A nanobody against a CRM domain-containing protein from Bacilli

The surface covered by this nanobody consisted of several strands of the target, their adjoining loops and a flanking helix. The target, a CRM domain-containing protein from Bacilli, presented a mixture of exposed hydrophobic, polar and charged side chains there.

Target sequence: MLTGKQKRHLRALAHHLDPVFQVGKGGSNEHLIRHINEAIEKRELLKVSVLNNCMEEPRDIAAELAEGTDADIVQVIGKTIVLYKESKDHKTIELP

Starting nanobody sequence: QVQLVESGGGLVQPGGSLRLSCAASGFDFDEKIMNWVRQPPGKGLEWVSGISAFDGYTTYADSVEGRFTIIRDNDKKMVYLQMTSLKTEDTAVYYCARYEGGGGENELKHEGQGTQVTVSS

All structures and outcomes were computed rather than measured, with each effect judged by comparing how the predicted interfaces scored. Numbering runs sequentially along each chain and follows no antibody scheme.

In the starting model, the binder's Ile33 lay across target Pro19, Val20, Phe21 and Gln22, and binder Asn35, Thr59 and Tyr99 hydrogen bonded to that glutamine. Binder Phe54 rested between target Phe21 and the helical residues Ala39 and Arg43. The binder's Glu31, Lys32 and Asp62 formed salt bridges with target Arg43, Asp18 and Lys25, respectively. Every substitution was made in the binder, and each trial was compared with the parent sequence, the best design up to that point.

Trial 1 put glutamine in place of Gly50, glycine in place of Ala53 and asparagine in place of Tyr57. Gly50 and Ala53 had grazed target Gln22 and Val20, while Tyr57 had leaned on target His31. The predicted effect was strongly negative, and the binder could not be placed reliably. Crowding at position 50 or loss of the aromatic ring may have been responsible.

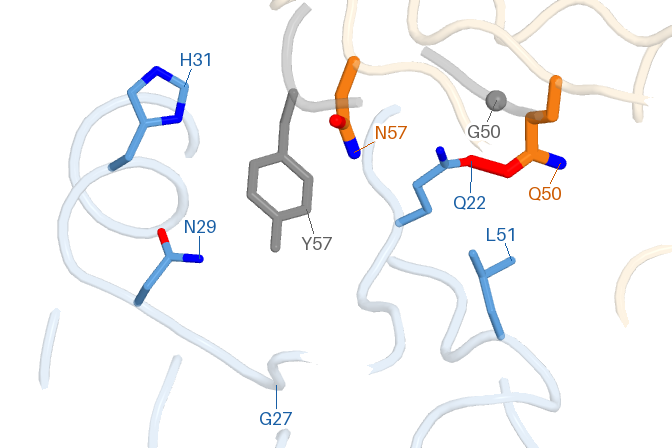
Asparagine for Tyr57 and glutamine for Gly50 near target Gln22, Asn29 and His31, with old side chains gray, new ones orange and target residues blue. Only one of the repeated predictions is pictured each time, with dashes for its possible hydrogen bonds; the text goes by what most predictions agree on, which may be fewer bonds.

Trial 2 introduced valine in place of Glu31, aspartate in place of Ser52 and phenylalanine in place of Tyr99. Glu31 had paired with target Arg43, Ser52 had skimmed target Val20 and Phe21, and Tyr99 had contacted target Pro19 and Gln22. The set was predicted to be tolerated, without gain, so the parent sequence stayed. Val31 hardly reached the arginine, Asp52 sat much as the serine had, and Phe99 lay against target Pro19 and Ser49. Apparently neither the salt bridge nor the tyrosine hydroxyl was essential in this combination.

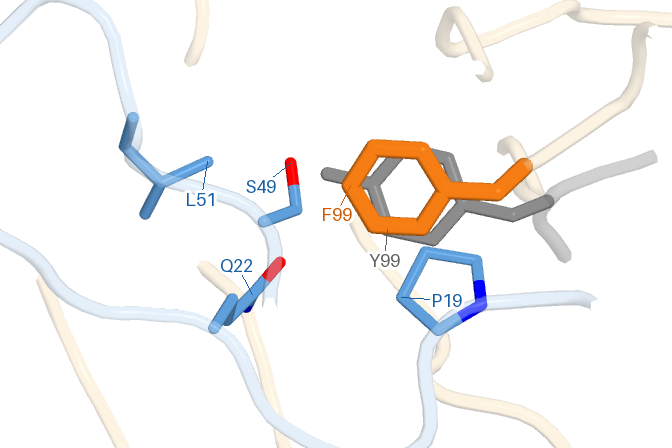
Phenylalanine in place of Tyr99, with target Pro19, Gln22 and Ser49.

In trial 3, asparagine stood in place of Lys32, valine in place of Ala53 and tyrosine in place of Gly103. The lysine had paired with target Asp18, and the other two had brushed target Val20 and His15. The predicted effect was neutral, and nothing was kept. Val53 and Tyr103 made fuller contact with those same neighbors, while Asn32 gave up the salt bridge. The changes may have cancelled, or each may have mattered little.

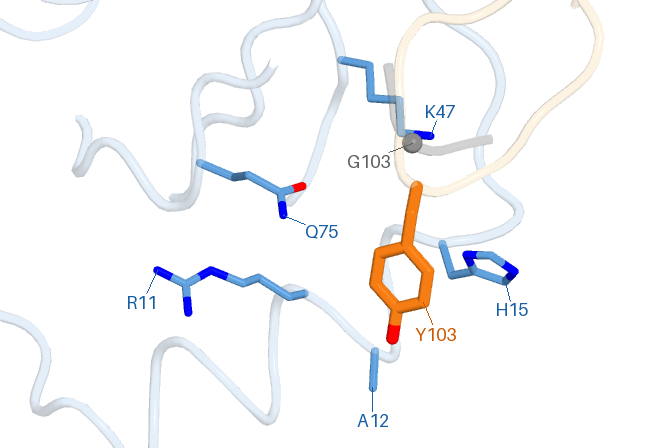
Tyrosine in place of Gly103, with target Arg11, His15 and Lys47.

Trial 4 placed leucine at both Gly50, which had just reached target Gln22, and Asp55, which had rested on target His35 near the like charge of Glu38. The pair was predicted to destabilize the complex severely. No dependable pose emerged, but as in trial 1, a bulky residue at position 50 was a reasonable suspect.

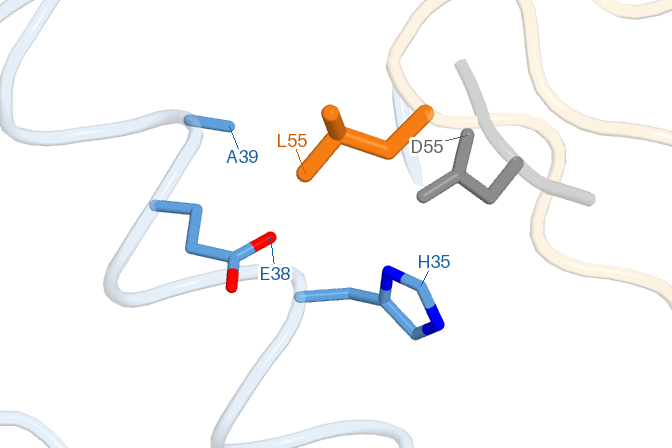
Leucine in place of Asp55, with target His35, Glu38 and Ala39.

Trial 5 used serine in place of both Lys32 and Glu100, with aspartate in place of Asn106. Lys32 had bridged to target Asp18, Glu100 had lightly touched the same aspartate, and Asn106 had grazed target Pro19 and Thr80. The combination was predicted to be advantageous and became the parent sequence. Ser32 and Asp106 made no lasting target contact, and Ser100 remained marginal. Elsewhere, binder Tyr99 and the Gly102 backbone engaged target Asp18, and binder Glu105 hydrogen bonded to the backbone of target Asn52. The benefit probably came indirectly, through a resettling of the CDR3 loop, and could not be assigned to one substitution.

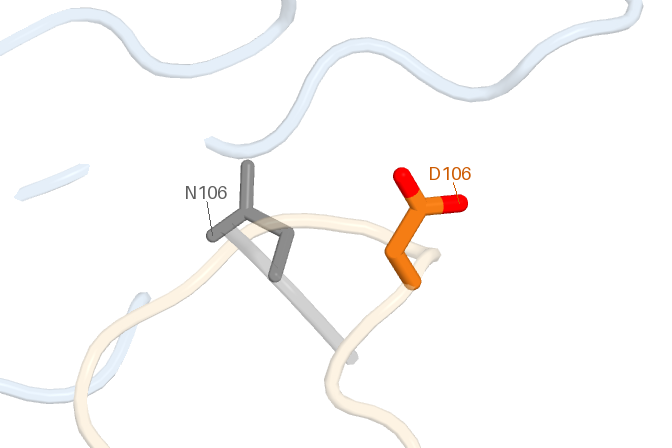
Aspartate in place of Asn106, with the old binder laid onto the new pose and no target residue near enough to draw.

Trial 6 tested alanine in place of Gly102, whose backbone had hydrogen bonded to target Asp18 and Lys47. The variant was inferior by the score and was dropped. Ala102 kept only a slight contact with the lysine. Binder Ala53 gained a backbone bond to target Val20, but binder Tyr57 left target His31, and the recent gains at Tyr99 and Glu105 disappeared. Glycine permits backbone angles that alanine disfavors, so the methyl group may have altered the turn.

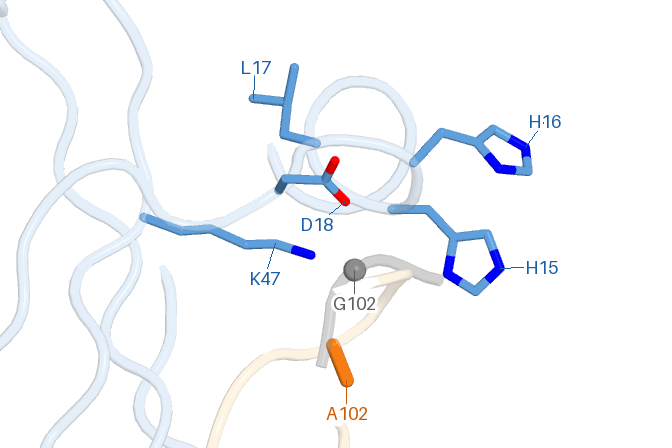
Alanine in place of Gly102, with target Leu17, Asp18 and Lys47.

Trial 7 combined valine in place of Ile33 with threonine in place of Tyr57. The isoleucine had spanned target Pro19 to Gln22, and in this parent the tyrosine had touched target His31 and hydrogen bonded to Asn29. The pair was expected to reduce affinity greatly, and the binding mode became uncertain. Both side chains were shortened, which plausibly removed packing against the strand and the helix together.

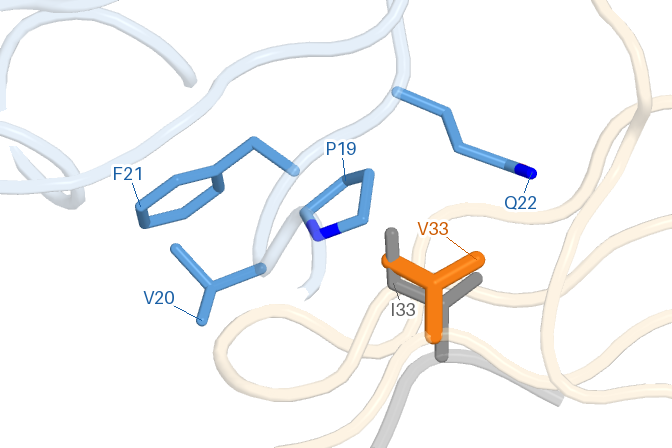
Valine in place of Ile33, with target Pro19, Val20, Phe21 and Gln22.

Trial 8 brought threonine in place of Ser52 and glutamate in place of both Tyr99 and Gly103. Ser52 had lain against target Phe21, and Gly103 had skimmed target Pro19 and Thr80. Tyr99 had covered target Asp18, Pro19 and Gln22, hydrogen bonding to Gln22 and Ser49. The set was predicted to be highly damaging, leaving no trustworthy pose. Trading a ring for a carboxylate beside target Asp18 seemed the likeliest cause, although it was not isolated.

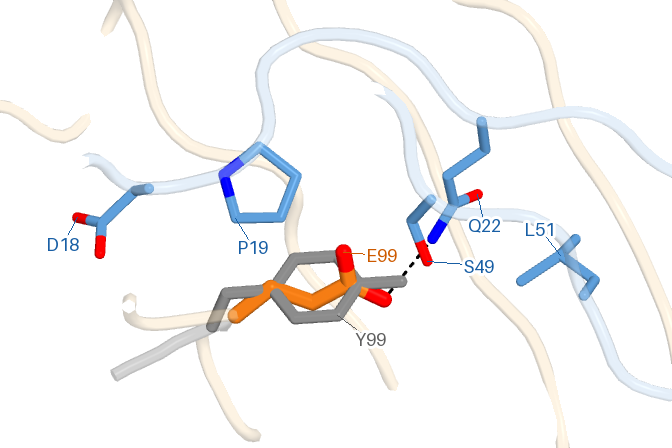
Glutamate in place of Tyr99, with target Asp18, Pro19, Gln22 and Ser49.

Trial 9 set aspartate in place of Ile33 and arginine in place of Tyr99, residues that had shared target Pro19 and Gln22. The result was far inferior by the score, with no reliable arrangement of the chains. Charged groups are costly to remove from water, and these probably suited the patch poorly despite the nearby target Asp18.

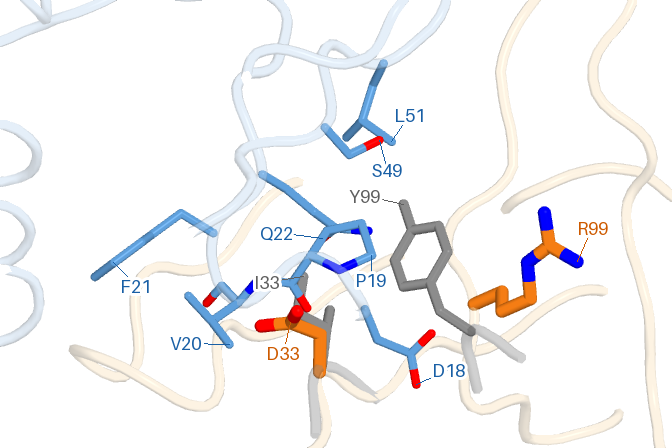
Arginine for Tyr99 and aspartate for Ile33, laid onto the earlier pose beside target Asp18 through Gln22.

Trial 10 had aspartate in place of Asn35 and glutamine in place of Glu105. Asn35 had hydrogen bonded to target Gln22, while Glu105 had lain against target Leu51 and bonded to both the side chain and backbone of Asn52. The predicted effect was strongly negative, and the model settled on no clear pose. Both substitutions roughly preserved shape, which pointed to charge or the pattern of hydrogen bond donors and acceptors.

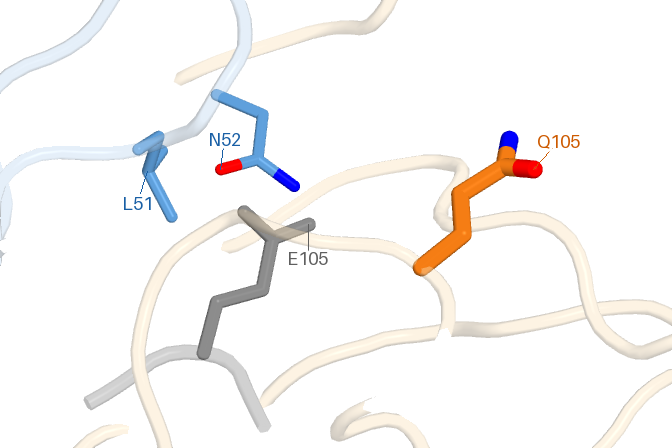
Glutamine in place of Glu105, laid onto the earlier pose beside target Leu51 and Asn52.

Trial 11 put alanine in place of Gly50, phenylalanine in place of Tyr57 and leucine in place of Gly102. Gly50 had bordered target Gln22, Tyr57 had engaged target Asn29 and His31, and Gly102 had bonded to target Asp18 and Lys47. The set was predicted to destabilize the complex greatly, and no contacts could be read with confidence. Given trial 6, Leu102 was the natural suspect, though loss of the tyrosine hydroxyl may have contributed.

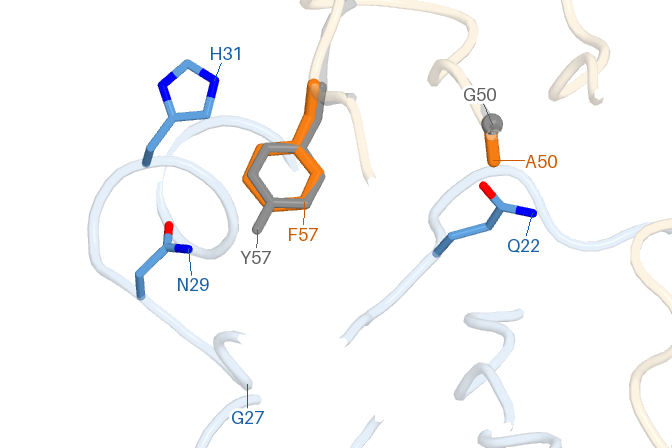
Phenylalanine for Tyr57 and alanine for Gly50, laid onto the earlier pose beside target Gln22, Asn29 and His31.

Trial 12, still built on the sequence from trial 5, tested glutamate in place of Asp55, which had rested on target His35. This was expected to enhance affinity and was carried forward. Glu55 lay near the like charge of target Glu38, and binder Tyr99 and Gly102 lost contacts with target Asp18, so the gain had no obvious local explanation. Binder Ala53 did acquire a backbone-to-backbone hydrogen bond with target Val20, perhaps reflecting better seating of CDR2.

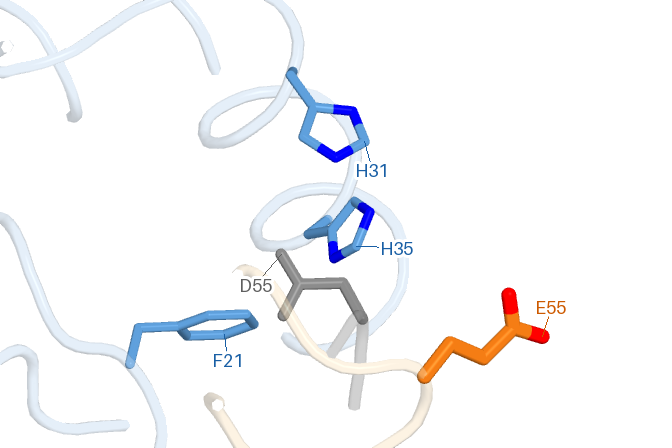
Glutamate in place of Asp55, with target Phe21, His31 and His35.

Trial 13 paired methionine in place of Phe54 with threonine in place of Gly103. The ring had nestled among target Val20, Ala39 and Arg43, and the glycine backbone had bonded to target Ser49. The predicted effect was negative, and the parent sequence stood. Met54 only grazed the arginine, Thr103 held no steady contact, and binder Ser52 lost a bond to the backbone of target Gln22. A flexible chain may have filled the ring's site less well, or threonine may have restricted the loop.

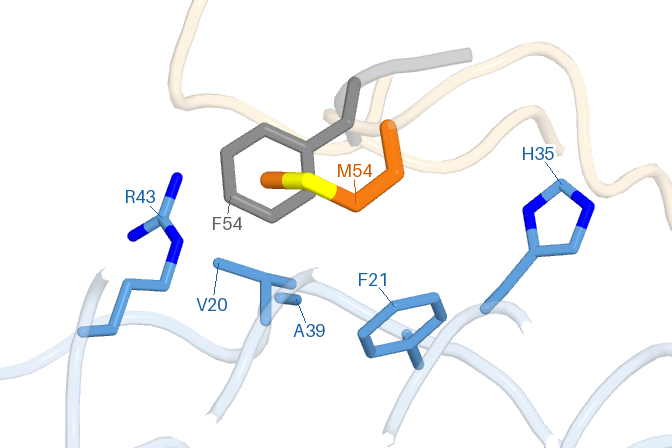
Methionine in place of Phe54, with target Val20, Phe21, Ala39 and Arg43.

Trial 14 introduced alanine in place of Gly50, at the edge of target Gln22, and asparagine in place of Glu107, which had no persistent target contact. The pair was predicted to stabilize the complex and became the parent sequence. Ala50 now pressed against the glutamine, while Asn107 stayed out of contact. Binder Thr59 shifted its packing from target Leu51 to Gln22, which gained a backbone-mediated bond from binder Tyr57 but lost its bonds with binder Asn35 and Ser52. Binder Arg98 also formed a salt bridge with target Asp18. The methyl group plausibly filled a small gap, though removing the charge at 107 may also have helped. This suggested that Ala50 had not been the main problem in trial 11.

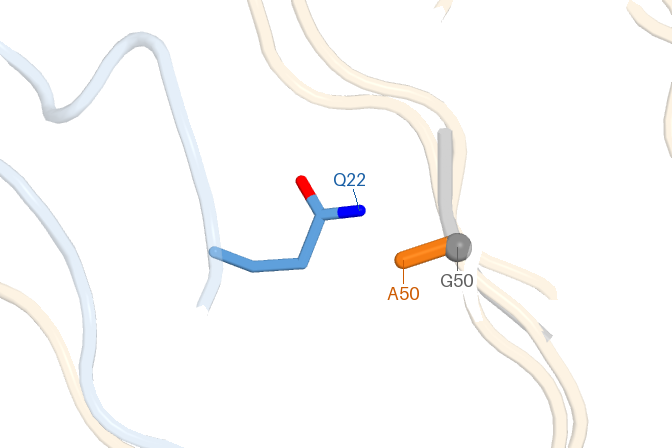
Alanine in place of Gly50, with target Gln22.

Trial 15 used leucine in place of Ala53 and lysine in place of Gly103. Ala53 had both touched target Val20 and bonded to its backbone, and the Gly103 backbone had bonded to target Thr80. The variant was far inferior by the score. Leu53 still touched the valine but lost the hydrogen bond, and Lys103 found no stable partner. Binder Phe54 came away from target Val20 and Arg43, and binder Tyr57 rearranged against target Gln22. The leucine may have displaced its aromatic neighbor, with the lysine possibly disturbing CDR3 as well.

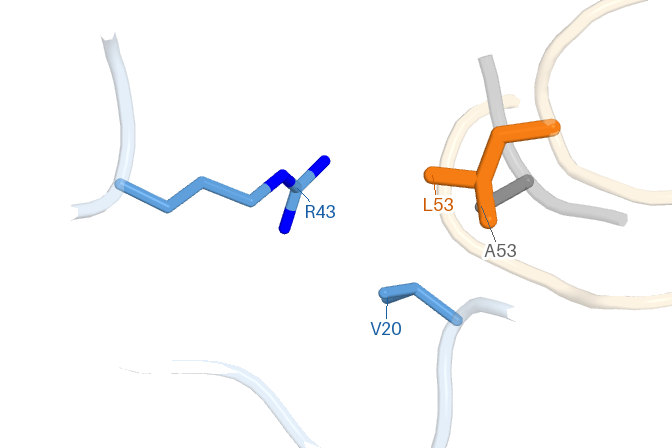
Leucine in place of Ala53, with target Val20 and Arg43.

Trial 16 put asparagine in place of both Ala50 and Arg98, and glutamine in place of Thr59. Ala50 and Thr59 had both met target Gln22, and Arg98 had paired with target Asp18. The set was predicted to be very damaging and gave no credible pose. Crowding around the target glutamine and loss of the salt bridge were both plausible causes.

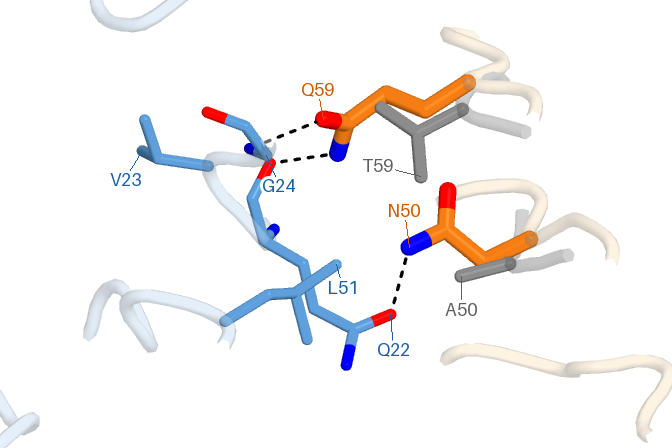
Glutamine for Thr59 and asparagine for Ala50, with target Gln22, Val23, Gly24 and Leu51.

The best design overall came from trial 14. It had a confidently predicted interface and was far superior to the start by the score, carrying serine in place of Lys32 and Glu100, alanine in place of Gly50, glutamate in place of Asp55, aspartate in place of Asn106 and asparagine in place of Glu107.

Final nanobody sequence: QVQLVESGGGLVQPGGSLRLSCAASGFDFDESIMNWVRQPPGKGLEWVSAISAFEGYTTYADSVEGRFTIIRDNDKKMVYLQMTSLKTEDTAVYYCARYSGGGGEDNLKHEGQGTQVTVSS

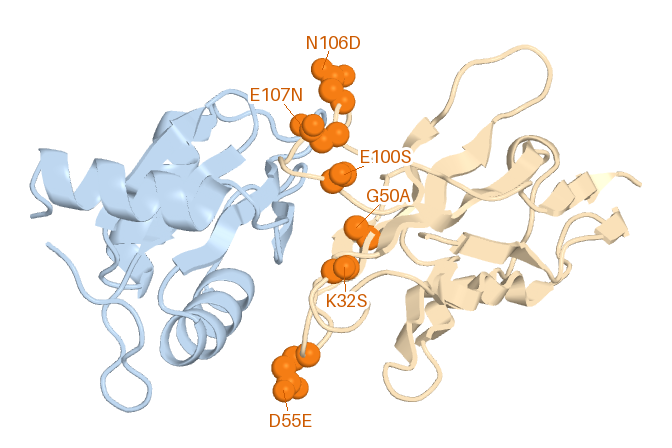
The whole final complex, with the target pale blue, the binder pale orange and side chains that differ from the start as orange spheres.

Taken together, the predictions favored a binder that covered target Pro19 to Gln22 and the adjacent helix with hydrophobic and aromatic side chains: isoleucine at 33, phenylalanine at 54, tyrosine at 57 and an aromatic ring at 99. Around target Gln22 they favored compact residues, with alanine at binder position 50 and threonine at 59. A small residue at 53 suited the backbone approach to target Val20, and glutamate was preferred to aspartate at 55. The CDR3 glycines offered backbone hydrogen bonds to target Asp18, Lys47, Ser49 and Thr80, with binder Glu105 reaching target Asn52. Around this core, binder Glu31, Asp62 and Arg98 complemented target Arg43, Lys25 and Asp18, although the first pairing appeared dispensable. The predictions disfavored even an alanine at binder position 102. With less certainty, because the substitutions came in groups, they also argued against charges at 33, 35 or 99, side chains larger than alanine at 50, leucine at 53, and loss of the rings at 54 and 57.